# Reading a nanobody interface with the toxin RelE

The target is RelE, the toxin of an addiction module from the Patescibacteria group.

Target sequence: MYHKHYTKRFQKSFKKVIRSGKIKREEVEFVINILASGDKLAPNYQDHPLHGRFDGFRECHVKGDLLLMYYIKNQELVLVLFDIGTHSELF

The binder is a 124-residue nanobody, numbered sequentially along its chain rather than by an antibody scheme.

Starting sequence: QVQLQESGGGLVQAGGSLRLSCAASGRGSNFNTMGWFRQAPGKEREFVAAVILEINDTYYADSVKGRFTISRDNAKNTVFLQMNSLKPEDTAVYYCAGSKGYSINKYESKFGYWGKGTQVTVSS

The site on the target lies mostly on strands, with aromatic F54, F57, Y71 and F82 alongside charged D55 and K73. Helical R9 and loop residues such as T7, G52 and R53 complete it. The nanobody approaches mainly through CDR2 and CDR3.

All structures and binding changes here are computational predictions, unconfirmed by measurement. Each trial modifies the reference, meaning the best design so far, and is compared with it. Substitutions always belong to the binder.

## Trial 1: Y102->R

Predicted binding after Y102->R moves sharply downward. In the reference, this CDR3 tyrosine lies against target F54, F57 and F82, hydrogen-bonds to target R9 and pairs backbones with target R53. The variant has no reliable pose, but a plausible reading is that a flexible cation poorly replaces a ring among aromatics and beside another arginine.

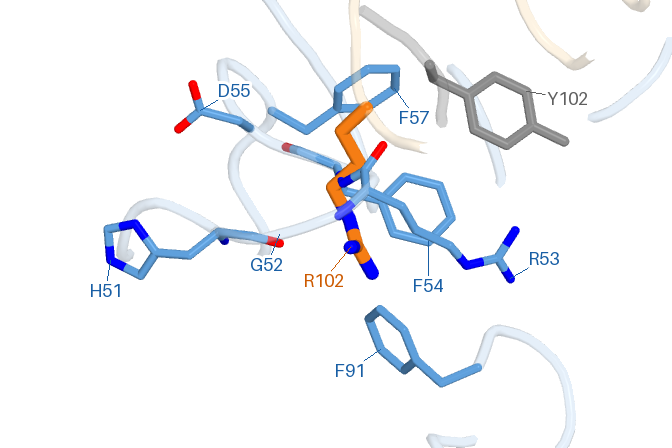
Y102->R laid onto the earlier pose near target R53, F54 and F57, with the old side chain gray, the new one orange and target residues blue. Only one of the repeated predictions is pictured each time, with dashes for its possible hydrogen bonds; the text goes by what most predictions agree on, which may be fewer bonds.

## Trial 2: T58->S/Y102->Q

With T58->S/Y102->Q, modelled binding deteriorates greatly, and the pose is uncertain. T58, in CDR2, uses its backbone to bond to target K73, which serine could also do. Neutral glutamine lacks the tyrosine ring, making it the likelier cause, though the pair does not isolate it.

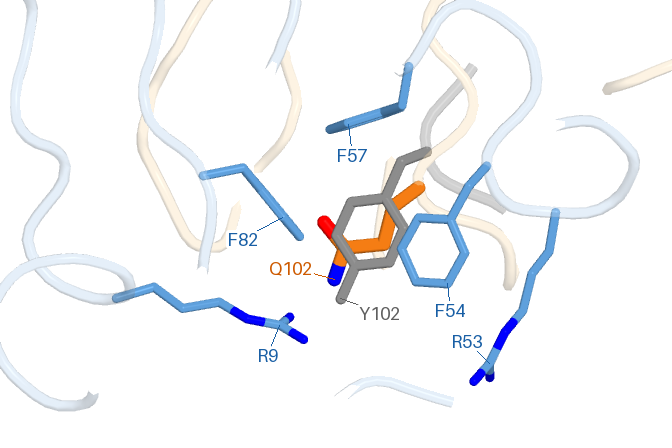
Y102->Q with target R9, F54, F57 and F82.

## Trial 3: Y59->W

For predicted binding, Y59->W is beneficial. The CDR2 tyrosine rests on target K73 alone, whereas tryptophan reaches target Y71 too. Its broader ring probably covers more of the lysine's hydrocarbon stem and the nearby aromatic surface. This design becomes the reference.

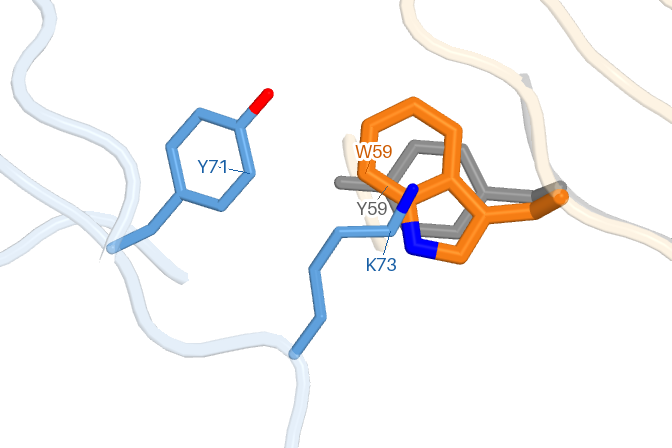
Y59->W with target Y71 and K73.

## Trial 4: Y102->R/S103->T

The Y102->R/S103->T binder is expected to bind far more weakly than the reference. S103, in CDR3, only grazes target R53 and D55, and no dependable pose shows what threonine does. Given trial 1, replacing Y102 could account for the whole drop.

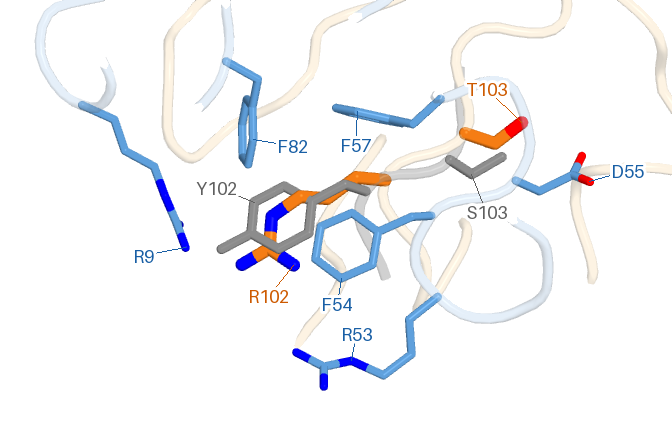
Y102->R/S103->T with target R9, R53, F54, D55, F57 and F82.

## Trial 5: W59->Y/K100->Y

After W59->Y/K100->Y, computed binding moves downward. Restoring tyrosine at 59 gives up the contact with target Y71, consistent with trial 3. In CDR3, K100 has no stable partner and Y100 merely brushes target R53, apparently too little to compensate.

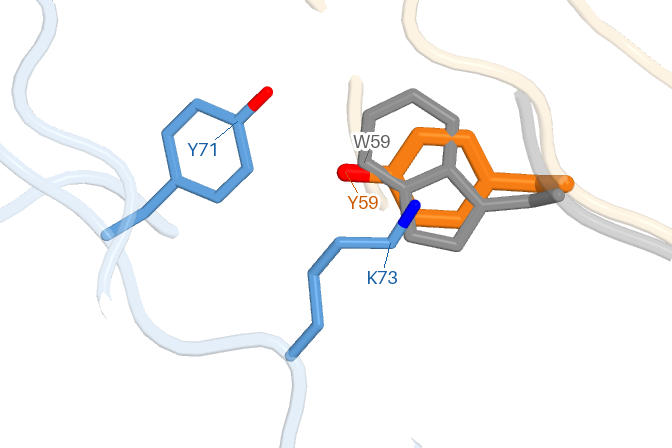
W59->Y with target Y71 and K73.

## Trial 6: S103->T/I104->T

With S103->T/I104->T, predicted binding improves. Position 103 still only skims target R53 and D55. In CDR3, I104 packs against target G56, F57 and Y71; T104 keeps both aromatic contacts and gains a backbone-to-backbone hydrogen bond with target D55. Binder I52 also comes to rest on target F57.

The smaller threonine may let the loop settle closer, but neither substitution can be credited alone. Both enter the reference.

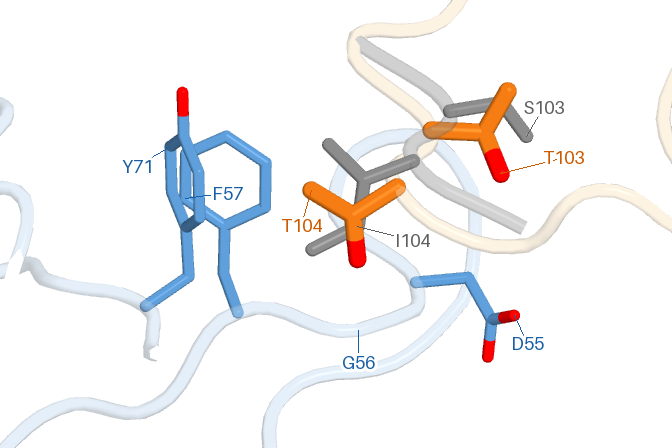
S103->T/I104->T with target D55, G56, F57 and Y71.

## Trial 7: I52->N

For modelled binding, I52->N is strongly detrimental. This CDR2 isoleucine sits against target F57 and Y71, while asparagine loses both and hardly reaches target F82, although binder E54 gains packing on target R9. A polar amide seems a poor substitute for hydrocarbon against these rings.

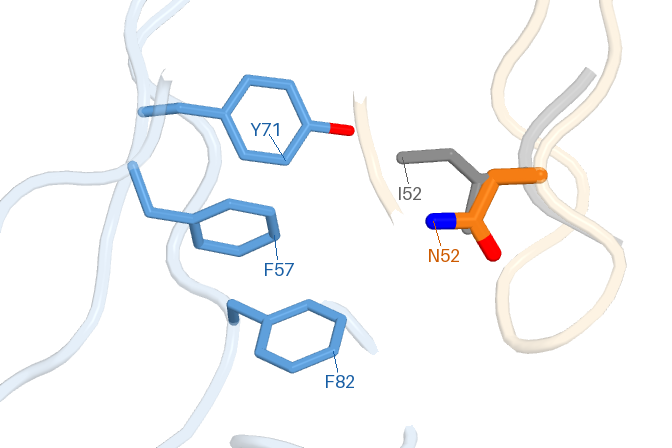
I52->N with target F57, Y71 and F82.

## Trial 8: I55->V/G101->N

The I55->V/G101->N binder is predicted to bind more strongly than the reference. In CDR2, the shorter valine keeps target T7 and F82 but lets go of Y71. In CDR3, glycine scarcely meets target R53, whereas N101 packs on target G52 and R53 and hydrogen-bonds to the G52 backbone.

Binder Y102 gains a backbone bond to target D55, T103 also hydrogen-bonds to D55, and binder E54 packs on target R9. A better anchored CDR3 may explain the gain, though the two substitutions are not separated. Both are carried forward.

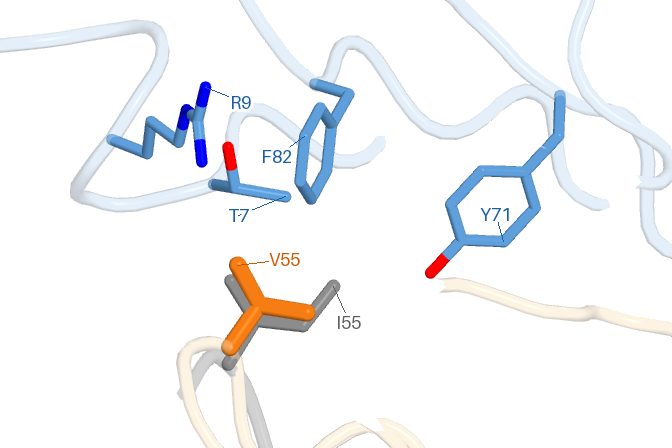
I55->V with target T7, R9, Y71 and F82.

## Trial 9: Y102->R/N105->R

Expected binding after Y102->R/N105->R falls steeply. R102 keeps the backbone bonds and touches the three target phenylalanines, but the hydrogen bond to target R9 gives way to two positive charges close together. In CDR3, R105 replaces a hydrogen bond to target D55 with a salt bridge. Any benefit is probably outweighed by repulsion and the missing ring at 102.

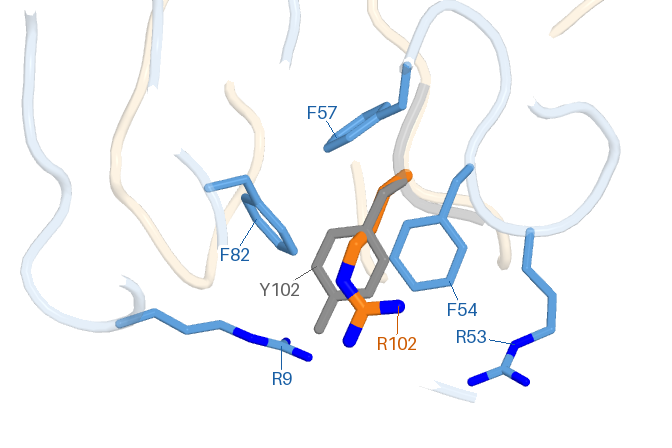
Y102->R with target R9, R53, F54, F57 and F82.

## Trial 10: N56->D/Y102->R

With N56->D/Y102->R, computed binding deteriorates markedly. Binder position 56, in CDR2, makes no lasting contact as either residue. R102 again sits near target R9, so the added negative charge appears to offer no rescue.

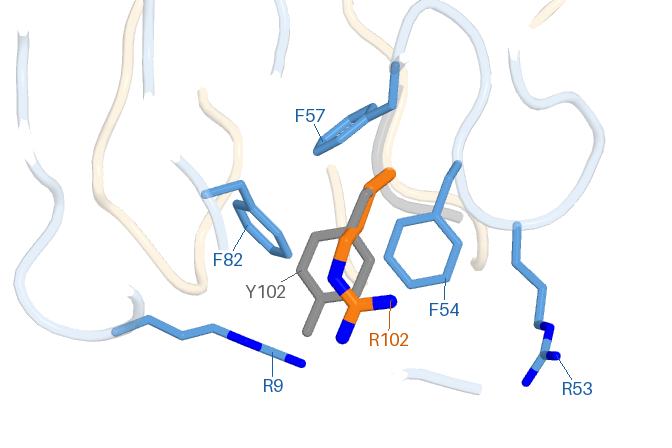
Y102->R among target R9, R53, F54, F57 and F82.

## Trial 11: D57->W/T103->E

For predicted binding, D57->W/T103->E is highly detrimental, and the pose shifts. D57, in CDR2, normally hydrogen-bonds to target Y71 and forms a salt bridge with target K73; W57 instead lies against target R9, F54, F57 and F82. Position 103 leaves target D55 for T7 and K8.

Binder E54 loses its salt bridge with target R9, and V55 loses target F82. Tryptophan cannot pair with a charge as aspartate does, and glutamate could be repelled by D55, so either might drive the rearrangement.

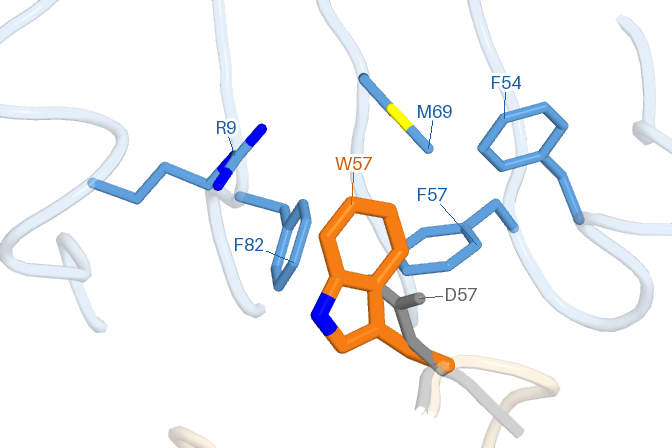
D57->W with the old binder laid onto the new pose, beside target R9, F54, F57 and F82.

## Trial 12: K100->Y/Y102->R

The K100->Y/Y102->R binder is modelled to bind far more weakly than the reference, with no trustworthy pose. K100 has no steady contact to lose, and a tyrosine there evidently does not make up for the one removed from the target's aromatic patch.

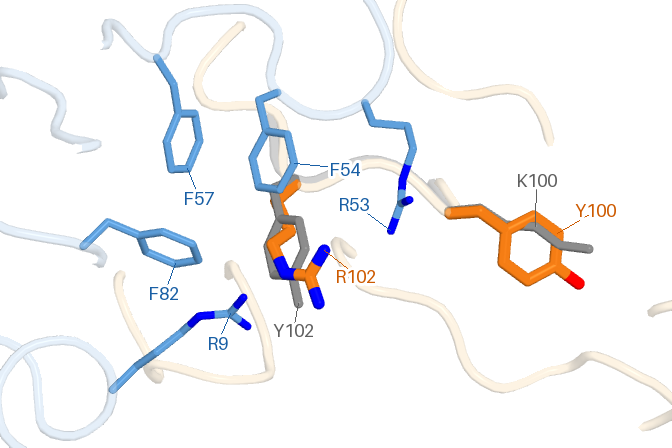
K100->Y/Y102->R with target R9, R53, F54, F57 and F82.

## Trial 13: I52->D/D57->Q

Predicted binding after I52->D/D57->Q drops far below the reference, and the pose is unresolved. Aspartate at 52 puts charge where isoleucine meets target F57 and Y71, echoing trial 7. Glutamine at 57 removes the charge that pairs with target K73. Either could be costly.

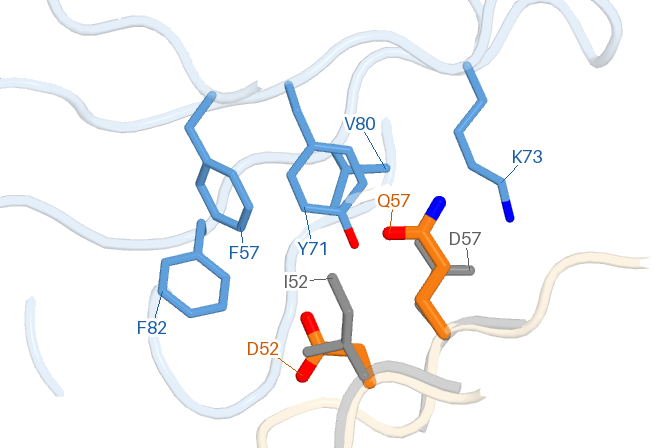
I52->D/D57->Q laid onto the earlier pose, with target F57, Y71, K73 and F82.

## Trial 14: Y102->D

With Y102->D, modelled binding deteriorates, though less severely than in the arginine variants. Aspartate keeps the backbone bonds, still touches target F54 and F57, and forms a salt bridge with target R53. It loses target F82 and the bond to R9, while binder T103 stops packing on target D55. Negative charge seems more tolerable here than positive, yet does not replace the ring.

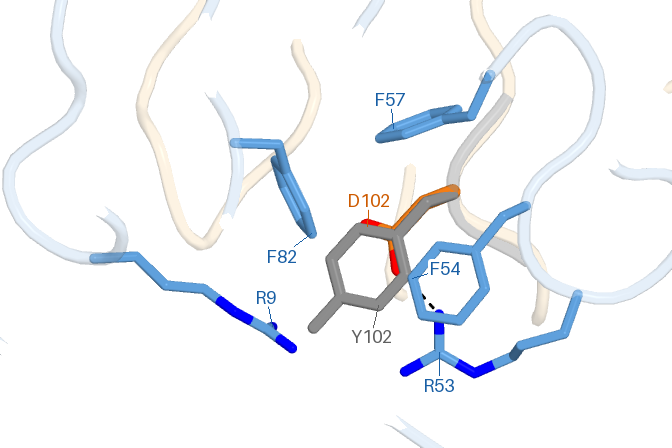
Y102->D with target R9, R53, F54, F57 and F82.

## Trial 15: K100->Y/N105->R

For computed binding, K100->Y/N105->R is very detrimental. Y100 finds no stable partner. R105 packs on target D55 and forms a salt bridge with it, but binder N101 loses its hold on target G52, and T103 its hydrogen bond to D55. The bulkier residues may unsettle CDR3, with each one's share unknown.

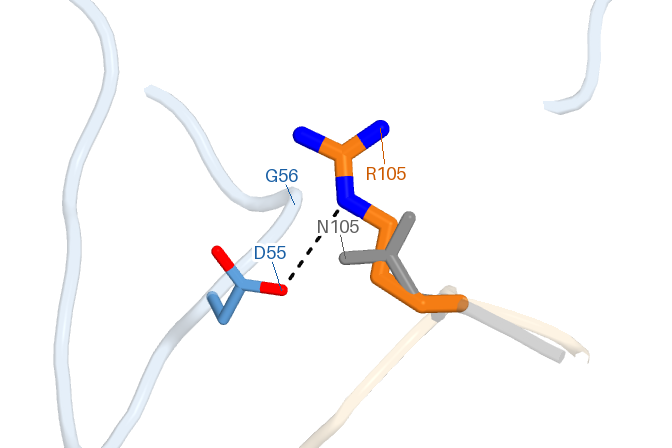
N105->R with target D55 and G56.

## Trial 16: E54->K/K110->N

The E54->K/K110->N binder is expected to bind much more weakly than the reference. Two salt bridges disappear: CDR2 E54 with target R9, and CDR3 K110 with target D55. The replacements hardly reach those partners. Binder Y102 and T103 also lose bonds to D55, and N101 its packing on target G52, suggesting that one or both charge pairs help position the loop.

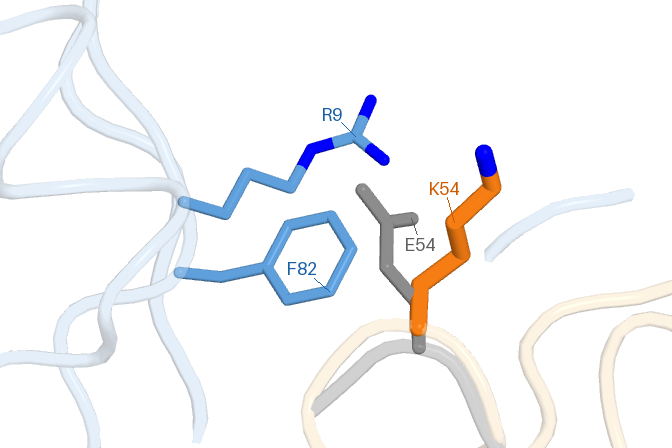
E54->K with target R9 and F82.

## Trial 17: T58->S/Y102->R

After T58->S/Y102->R, predicted binding moves sharply downward. S58 preserves the backbone bond to target K73, while R102 again brings like charge to target R9. Binder T103 loses packing on target D55, and framework K65 gains a salt bridge with target E76. Position 102 remains the likely cause.

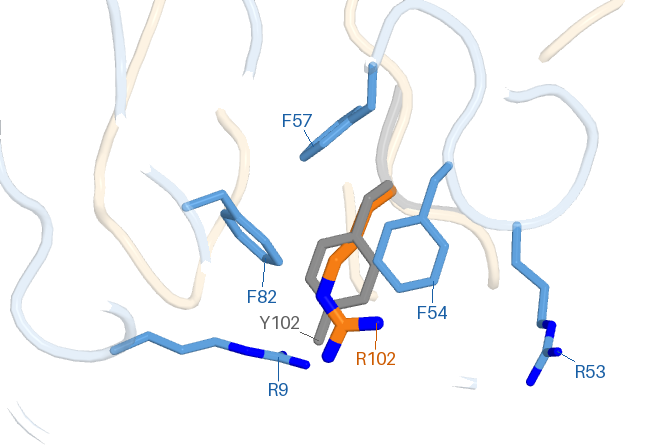
Y102->R beside target R9, R53, F54, F57 and F82.

## The resulting design

The best design comes from trial 8 and carries I55->V/Y59->W/G101->N/S103->T/I104->T. It is predicted to bind far better than the start, with a confidently modelled interface.

Final sequence: QVQLQESGGGLVQAGGSLRLSCAASGRGSNFNTMGWFRQAPGKEREFVAAVILEVNDTWYADSVKGRFTISRDNAKNTVFLQMNSLKPEDTAVYYCAGSKNYTTNKYESKFGYWGKGTQVTVSS

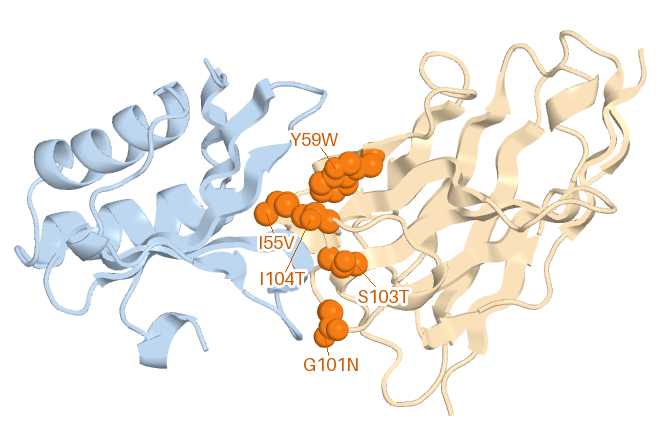
The final complex, with the target pale blue, the binder pale orange and side chains that differ from the start as orange spheres.

## What this target wants

The predictions favor a well-covered aromatic surface. Binder position 102 prefers tyrosine, whose ring meets target F54, F57 and F82 while it hydrogen-bonds to R9. Position 52 prefers hydrophobic isoleucine against target F57 and Y71, and 59 a broad tryptophan across target Y71 and K73.

Around this core, they favor complementary charges: acids at binder 54 and 57 for target R9 and K73, and lysine at 110 for target D55. They also favor compact polar residues at binder 101 and 103 to 105, bonding to target G52 and D55, with valine accommodated at binder 55. These preferences rest on paired substitutions and are less certain individually.

The predictions disfavor replacing Y102, especially with arginine, and placing polar residues at binder 52. They also caution against breaking the existing charge pairs or accepting a new salt bridge at the cost of CDR3's packing and hydrogen bonds.